Target, a 2'-5' RNA ligase family protein from Actinoplanes: MPHGLVLLPDHPTHDRLTVLATTIAGPAPINTLGPHAPAHVSILHFTGGDPDRIRTRAATRTIKVKPIGLLYAHLAPGDYYVPQGGVYFGLELVRRPALDDLHQAALEWVKEAGAEPLGAVGDDYRPHITLGVTNQPALPDLAEVPTGEIEVTLAFGELGPYGTFPGLAPIVG

Starting nanobody: QVQLVESGGGLVQAGGSLRLSCAASGSDDIIYLMGWYRQAPGKQRELVAAITESGVTAYADSVKGRFTLSRDNAKNTVYLQMNSLKPEDTAVYYCNVKARGYYWGQGTQVTVSS

Predicted starting complex, target first:
């Protein structure tokens, strides 16, 4: 079972991002935001080792992130995160020092716990807010795309496919 | 399993109004997103409107100002008030909800005559 060290926005921000995700997902959504699929910034995904050692290091932290724009990635079937493939989409973020420091720290923690990183790491790390996966993305109104800073808080849990976190409390209104 | 009951479609003259409703039942899961898509013959299905459980809405540009989406959380029911209907609004309208997964209605025909 993979695990994720992530950053979560507050509930009102999650709701606004849910509307954006619904618009971009278009006519053929595979999965988007929901109570078990929070809007989130992945710091690092990993597998194996001792995840509880990483959980104890992931003390509550709050930072601000800044969107650059929309990010799309076409993923083939068989990916650990998007098993059926599809168009993964999110909000790309400026790789600020606070965010980079968390990513680098997480890489150290994963190594110390005997775990293995998943996905793009180091210089290849592209921080973004996960919004969803779709077969047919649609263009949103540009006014709906956030440009201001977003406050996010560190969290840790088991990672399900399509950006689900079965071990985190559901986001409800 | 979530079950969806759609109603309110039909034939209407241009400039007229219709109100669609969709009631969701049969699930203990929270239904956090409800809305409507539509598909005209020969076209792709498109989002019409969606609403979160807290009342945050999205609308397609083509319907803004004419359609109003509202939600009754106690009844797990979503309502689409469609005003100033145009022939271009002619389509099959599908209720959609997101709980643990996606659920789709069978669709209801809306036909707007000239």
């Amino acid at each position: 079972m993979p695990h994720g060290l992530v950053l979560l926005p507050d509930h009102p921000t999650h709701d606004r991002l849910t509307v954006l995700a619904t618009t971009i997902a278009g006519p053929a959504p595979i999965n988007t935001l929901g109570p078990h699929a929070p809007a989130h910034v992945s710091i690092l995904h990993f597998t194996g080792g001792d995840p509880d050692r990483i959980r104890t290091r992931a003390a509550t932290r709050t930072i601000k992130v800044k969107p650059i724009g929309l990010l799309y990635a076409h993923l083939a079937p068989g990916d650990y995160y998007v098993p059926q493939g599809g168009v993964y989409f999110g909000l790309e973020l400026v790789r600020r020092p606070a965010l980079d420091d968390l990513h680098q720290a997480a890489l150290e923690w994963v190594k110390e716990a005997g775990a293995e990183p998943l996905g793009a790491v180091g210089d290849d790390y592209r921080p973004h807010i996960t919004l969803g996966v779709t077969n047919q993305p649609a263009l949103p109104d540009l006014a709906e795309v956030p440009t201001g800073e977003i406050e996010v808080t560190l969290a840790f849990g088991e990672l399900g496919p399509y950006g689900t976190f079965p071990g985190l409390a559901p986001i409800v209104g | 399993q979530v079950q969806l009951v759609e109603s309110g479609g039909g034939l209407v003259q241009a400039g007229g109004s219709l109100r669609l409703s969709c009631a969701a039942s049969g699930s203990d899961d929270i239904i956090y997103l409800m809305g409507w898509y539509r598909q005209a013959p020969g076209k792709q299905r498109e989002l019409v409107a969606a609403i979160t459980e807290s009342g945050v809405t999205a609308y397609a540009d083509s319907v803004k100002g004419r359609f109003t989406l509202s939600r009754d959380n106690a009844k797990n029911t979503v309502y689409l008030q469609m005003n100033s209907l145009k022939p271009e609004d002619t389509a099959v309208y599908y209720c959609n909800v997101k709980a643990r997964g996606y659920y789709w209605g069978q669709g209801t025909q809306v036909t707007v005559s000239s």

The site included a target helix bearing D15, T18, V19 and T22, along with the stretch from G26 to P35. The binder met it with all three CDRs and several framework residues. Numbering is sequential along each chain. All structures and outcomes were computed, with no laboratory measurement. Each swap was compared with the reference, the best design up to that point.

## Trial 1: E53D

Binder E53, in CDR2, had no steady target contact. With E53D in place, the binder was predicted to bind about as before. The shorter acid lay near the like charge of target D15 and offered no evident benefit, so it was not kept.

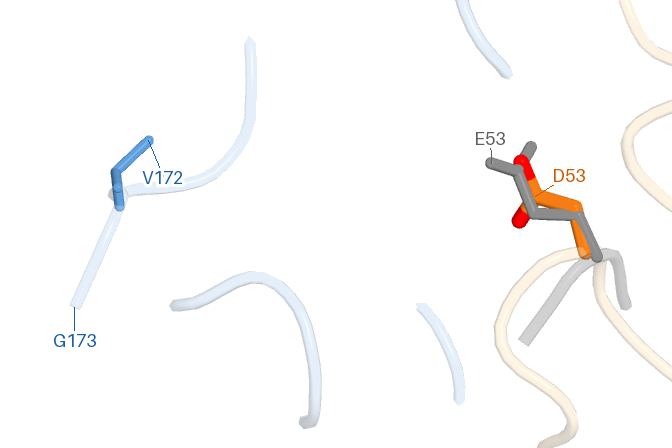
E53D near target V172 and G173, with the old side chain in gray, the new one in orange and target residues in blue. Here and below, any dashes link polar atoms that lie close in one sampled model; the text counts only contacts that most of the models share.

## Trial 2: E53I

The same glutamate was replaced with isoleucine. The prediction for E53I: a better binder, which became the reference. I53 only grazed target V172 and G173, but elsewhere binder D29 and Q44 gained hydrogen bonds to target H36 and Q136, and binder L33 reached target T18. Removing an acid near target D15 may have helped the loop settle.

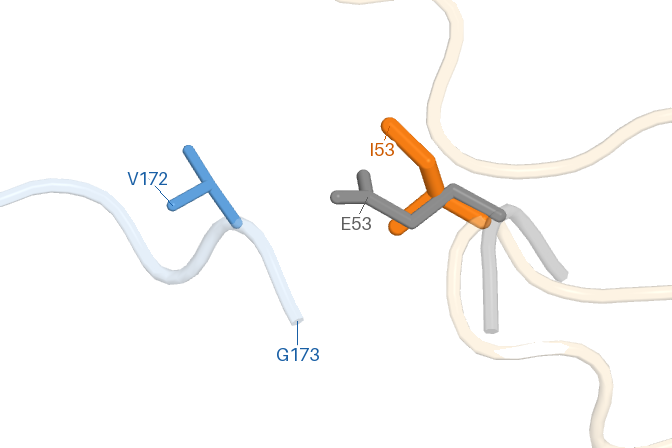
E53I near target V172 and G173.

## Trial 3: Y102L

Binder Y102, in CDR3, rested on target P29 and hydrogen-bonded to target T32, including its backbone. Y102L had little effect on predicted binding and was not kept. Leucine retained the P29 contact but lost those hydrogen bonds, and a salt bridge from binder K64 to target D141 disappeared. New contacts from binder Y32 and T52 to target T18 may have compensated.

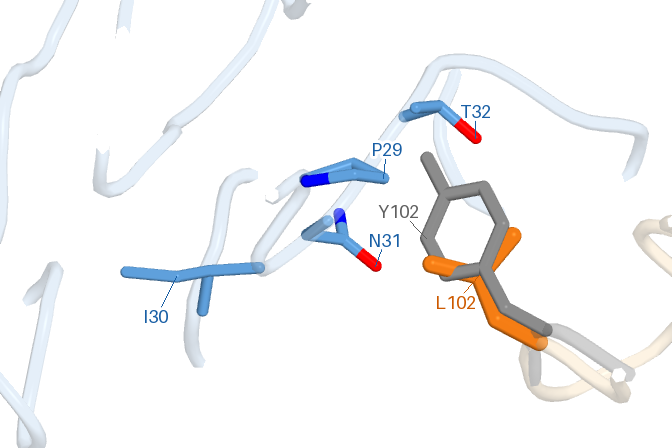
Y102L beside target P29, I30, N31 and T32.

## Trial 4: A58E

Binder A58, in CDR2, lay against target V19. If A58E were made, binding would probably be severely compromised. The variant could not be placed reliably on the target, perhaps because a long, charged side chain was crowded against a nonpolar valine.

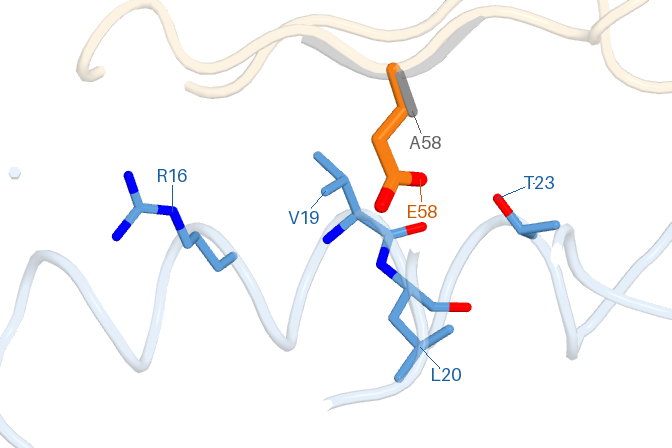
A58E laid onto the earlier pose, with target R16, V19, L20 and T23.

## Trial 5: A58L

Leucine was tried in place of the same alanine facing target V19. For mutant A58L, predicted binding was diminished. L58 still touched V19, but binder L33 and L47 lost contact with target T18 and T22, and the K64 salt bridge was lost. The extra bulk probably pushed the binder away from the helix.

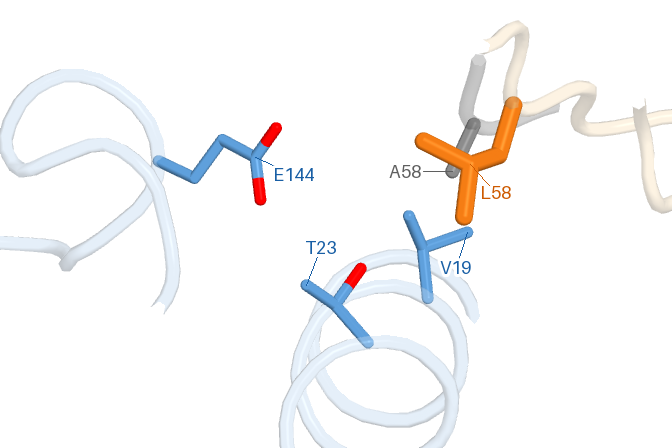
A58L beside target V19, T23 and E144.

## Trial 6: Y32N

Binder Y32, in CDR1, hydrogen-bonded to target H14 and D15 and lay against H14, T18, G34 and P35. Once Y32N was introduced, the binder was expected to bind more loosely. Asparagine touched only P35, and was apparently too short to span the gap from that loop to the helix.

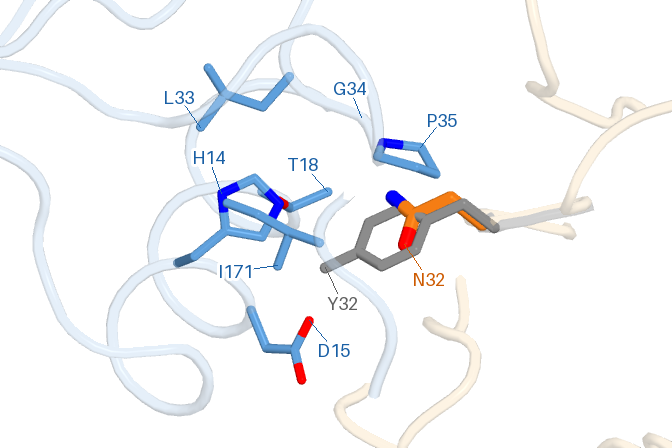
Y32N among target H14, D15, T18, G34 and P35.

## Trial 7: V56Y

Binder V56, in CDR2, contacted target D15, R16 and V19. The prediction for V56Y: essentially no change in binding. Tyrosine covered the same residues, suggesting room for a ring but no reward for it. Elsewhere, gains at target V19, T22 and T32 came with loss of the contacts acquired in trial 2. Valine was retained.

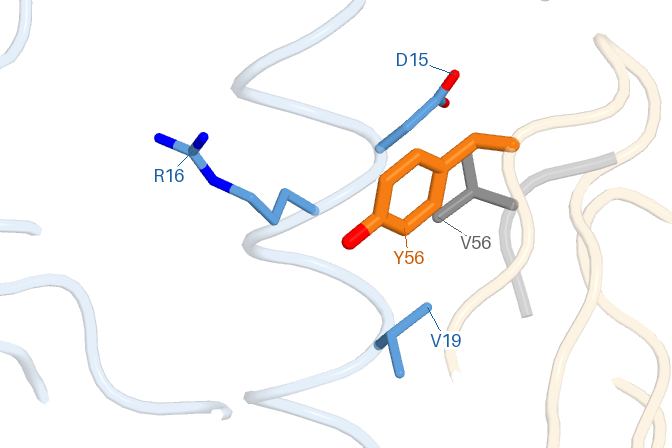
V56Y against target D15, R16 and V19.

## Trial 8: A58T

Threonine replaced binder A58, which sat on target V19. A58T improved predicted binding and joined E53I in the reference. T58 kept the V19 contact, while binder T52 took over from binder L33 against target T18. A compact, branched side chain may have filled the space better than alanine without the crowding suspected for leucine and glutamate.

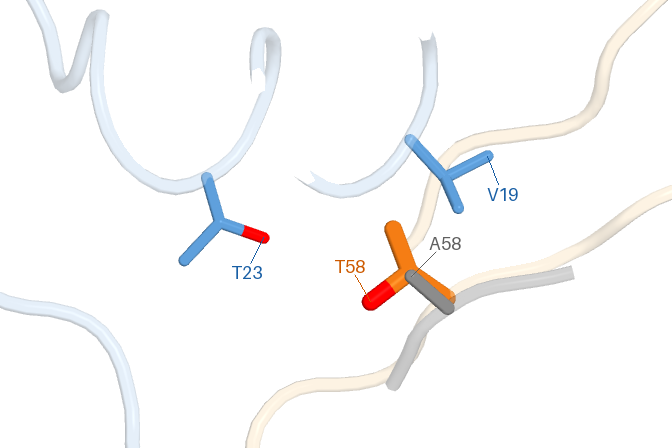
A58T beside target V19 and T23.

## Trial 9: Y32R

In the updated reference, binder Y32 still hydrogen-bonded to target H14 and D15 and contacted T18, G34 and P35. With Y32R, binding would probably be heavily impaired. No dependable binding pose emerged. Although arginine could in principle pair with D15, its flexible chain was probably a poor substitute for the rigid ring.

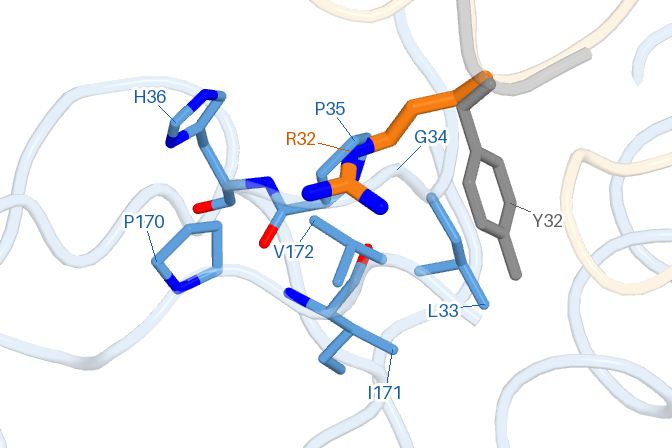
Y32R laid onto the earlier pose, with target G34, P35, H36 and I171.

## Trial 10: Y32L

Leucine was substituted for the tyrosine linking the target helix to G34 and P35. For mutant Y32L, predicted binding was greatly diminished, and the model could not settle on a pose. Leucine lacks both the flat ring and the hydroxyl, so hydrophobicity alone seemed insufficient.

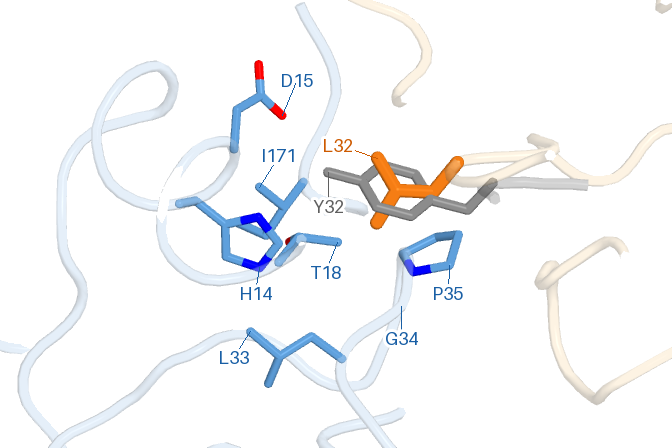
Y32L among target H14, D15, T18, G34 and P35.

## Trial 11: T52G

Binder T52, in CDR2, pressed against target T18. Once T52G was introduced, the binder was predicted to bind far more loosely, with its position on the target uncertain. Removing the side chain probably left a gap over the helix and may also have made CDR2 more flexible.

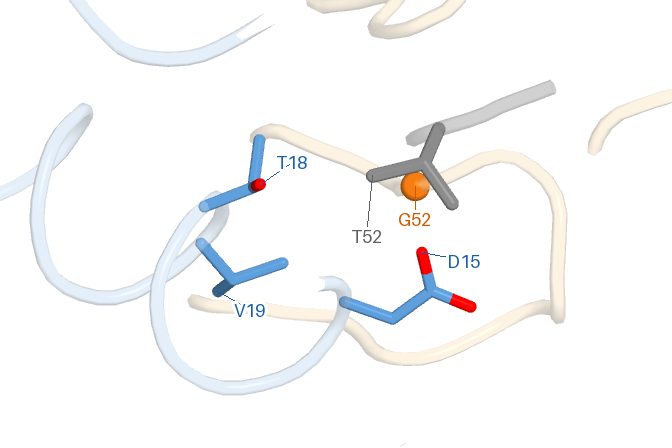
T52G near target D15, T18 and V19.

## Trial 12: T52N

Asparagine replaced the same threonine next to target T18. The prediction for T52N: a much worse binder, without a reliable pose. Asparagine is similar in size but more polar and not branched at the beta carbon, which suggested that shape or nonpolar surface mattered here.

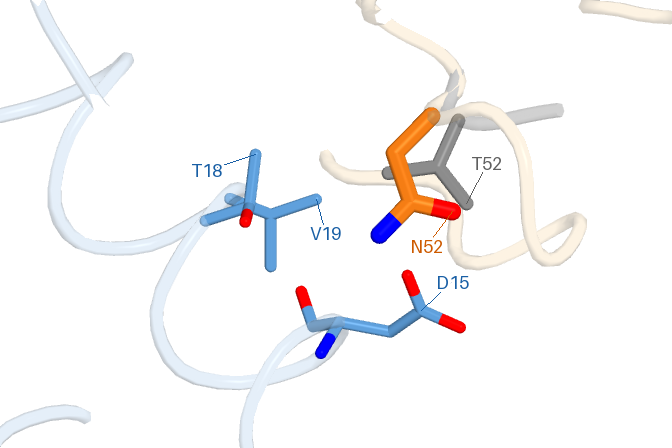
T52N laid onto the earlier pose, with target D15, T18 and V19.

## Trial 13: T52V

This swap exchanged the hydroxyl of binder T52, the residue on target T18, for a methyl group. T52V strengthened predicted binding and was added to the reference. V52 contacted both D15 and T18, and binder framework residue R45 gained contact with target P27. Valine probably kept threonine's fit while being easier to bury against the helix.

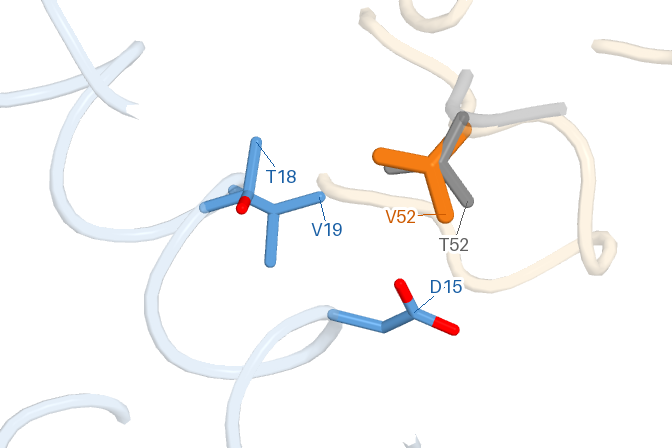
T52V beside target D15, T18 and V19.

## Trial 14: Y32I

Binder Y32 had kept its bonds to target H14 and D15 and its contacts with T18, G34 and P35. If Y32I were made, binding would probably be badly compromised. The complex could not be modelled with confidence. Like leucine, isoleucine offered neither a ring nor a hydrogen-bonding group, the likely cause of the loss.

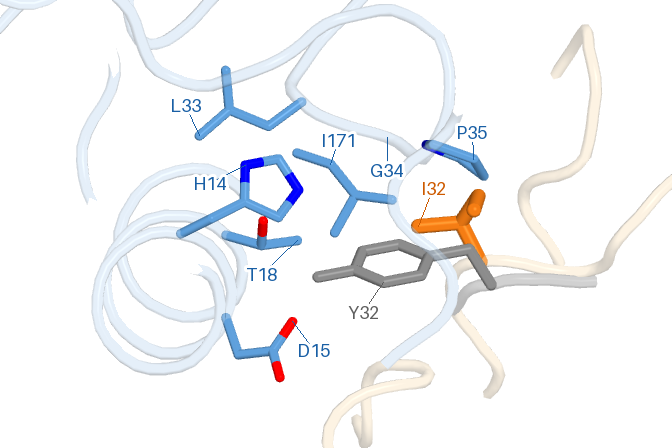
Y32I laid onto the earlier pose, with target H14, D15, T18, G34 and P35.

## Trial 15: L33Q

Binder L33, in CDR1, leaned on target T22. For mutant L33Q, computed binding was sharply diminished, and no trustworthy pose was found. A polar amide was probably costly to bury where leucine had supplied nonpolar contact.

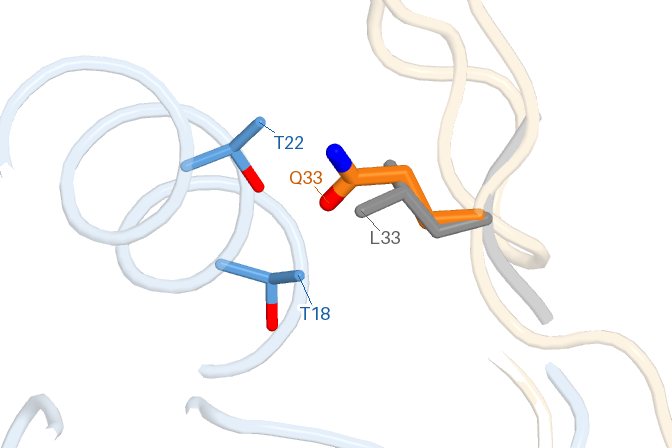
L33Q laid onto the earlier pose, with target T18 and T22.

## Trial 16: V52D

Binder V52 lay against target D15 and T18. With V52D in place, the binder was expected to bind far more loosely, and its placement became unreliable. Aspartate would have brought a negative charge next to D15, besides giving up the branched shape shared by threonine and valine.

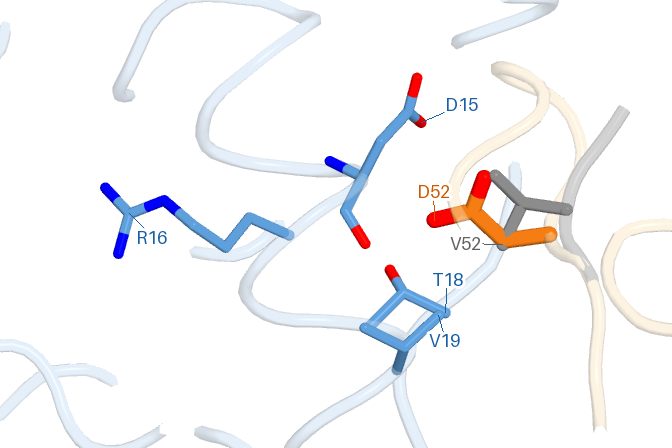
V52D laid onto the earlier pose, with target D15, R16, T18 and V19.

## Trial 17: I30P

Binder I30, in CDR1, touched target P35 and V172. The prediction for I30P: about the same binding, so it was not kept. Proline touched only V172. Binder D29, R45 and L47 lost contacts with target H36, P27 and T23, while binder Y32 gained packing against target H14 and binder D61 neared the like-charged target E144. These shifts did not explain the neutral result.

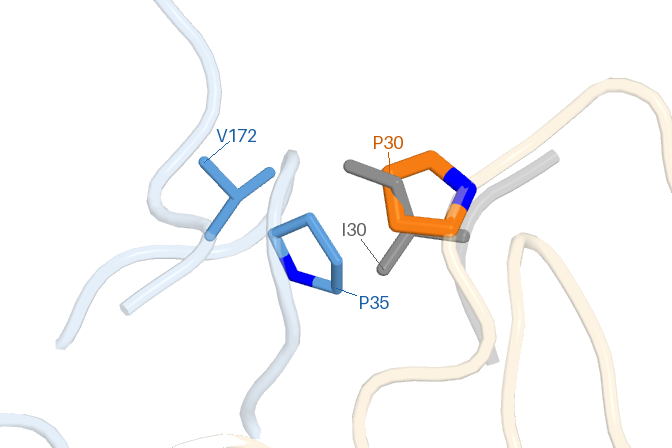
I30P beside target P35 and V172.

## Final design and target preferences

The best design carried T52V+E53I+A58T. It had a confidently modelled interface and was predicted to bind far better than the starting nanobody.

Final sequence: QVQLVESGGGLVQAGGSLRLSCAASGSDDIIYLMGWYRQAPGKQRELVAAIVISGVTTYADSVKGRFTLSRDNAKNTVYLQMNSLKPEDTAVYYCNVKARGYYWGQGTQVTVSS

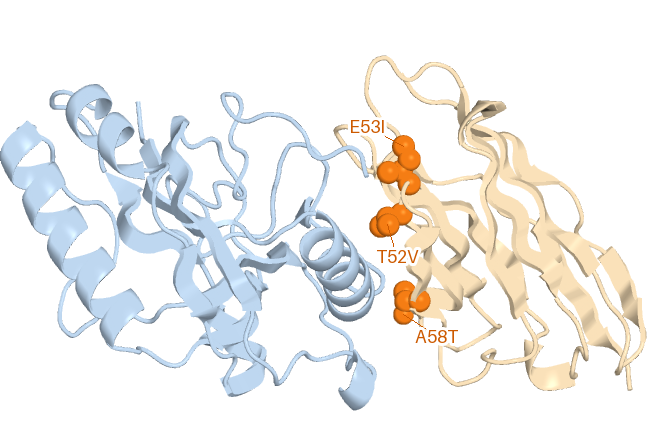
The final complex, with the target in pale blue, the binder in pale orange and the changed side chains as orange spheres.

The predictions favored close, largely nonpolar packing along the target helix from D15 to T22, anchored by tyrosine at binder position 32. That residue bonded to target H14 and D15 while covering T18, G34 and P35, and every replacement tried lowered predicted binding. Binder position 52 favored a small, beta-branched residue, with valine ahead of threonine. Position 58 favored threonine against target V19, position 33 leucine over glutamine against target T22, and position 53 isoleucine over either acid.

Binder positions 30, 56 and 102 each tolerated the swap tried, without gain. The modelled interface also included hydrogen bonds from binder S54 and K98 to target D15 and N31, and the salt bridge from binder K64 to target D141, though these positions were never varied. The predictions argued against replacing binder Y32, putting glycine, asparagine or aspartate at 52, adding a polar amide at 33, or placing long or charged side chains at 58.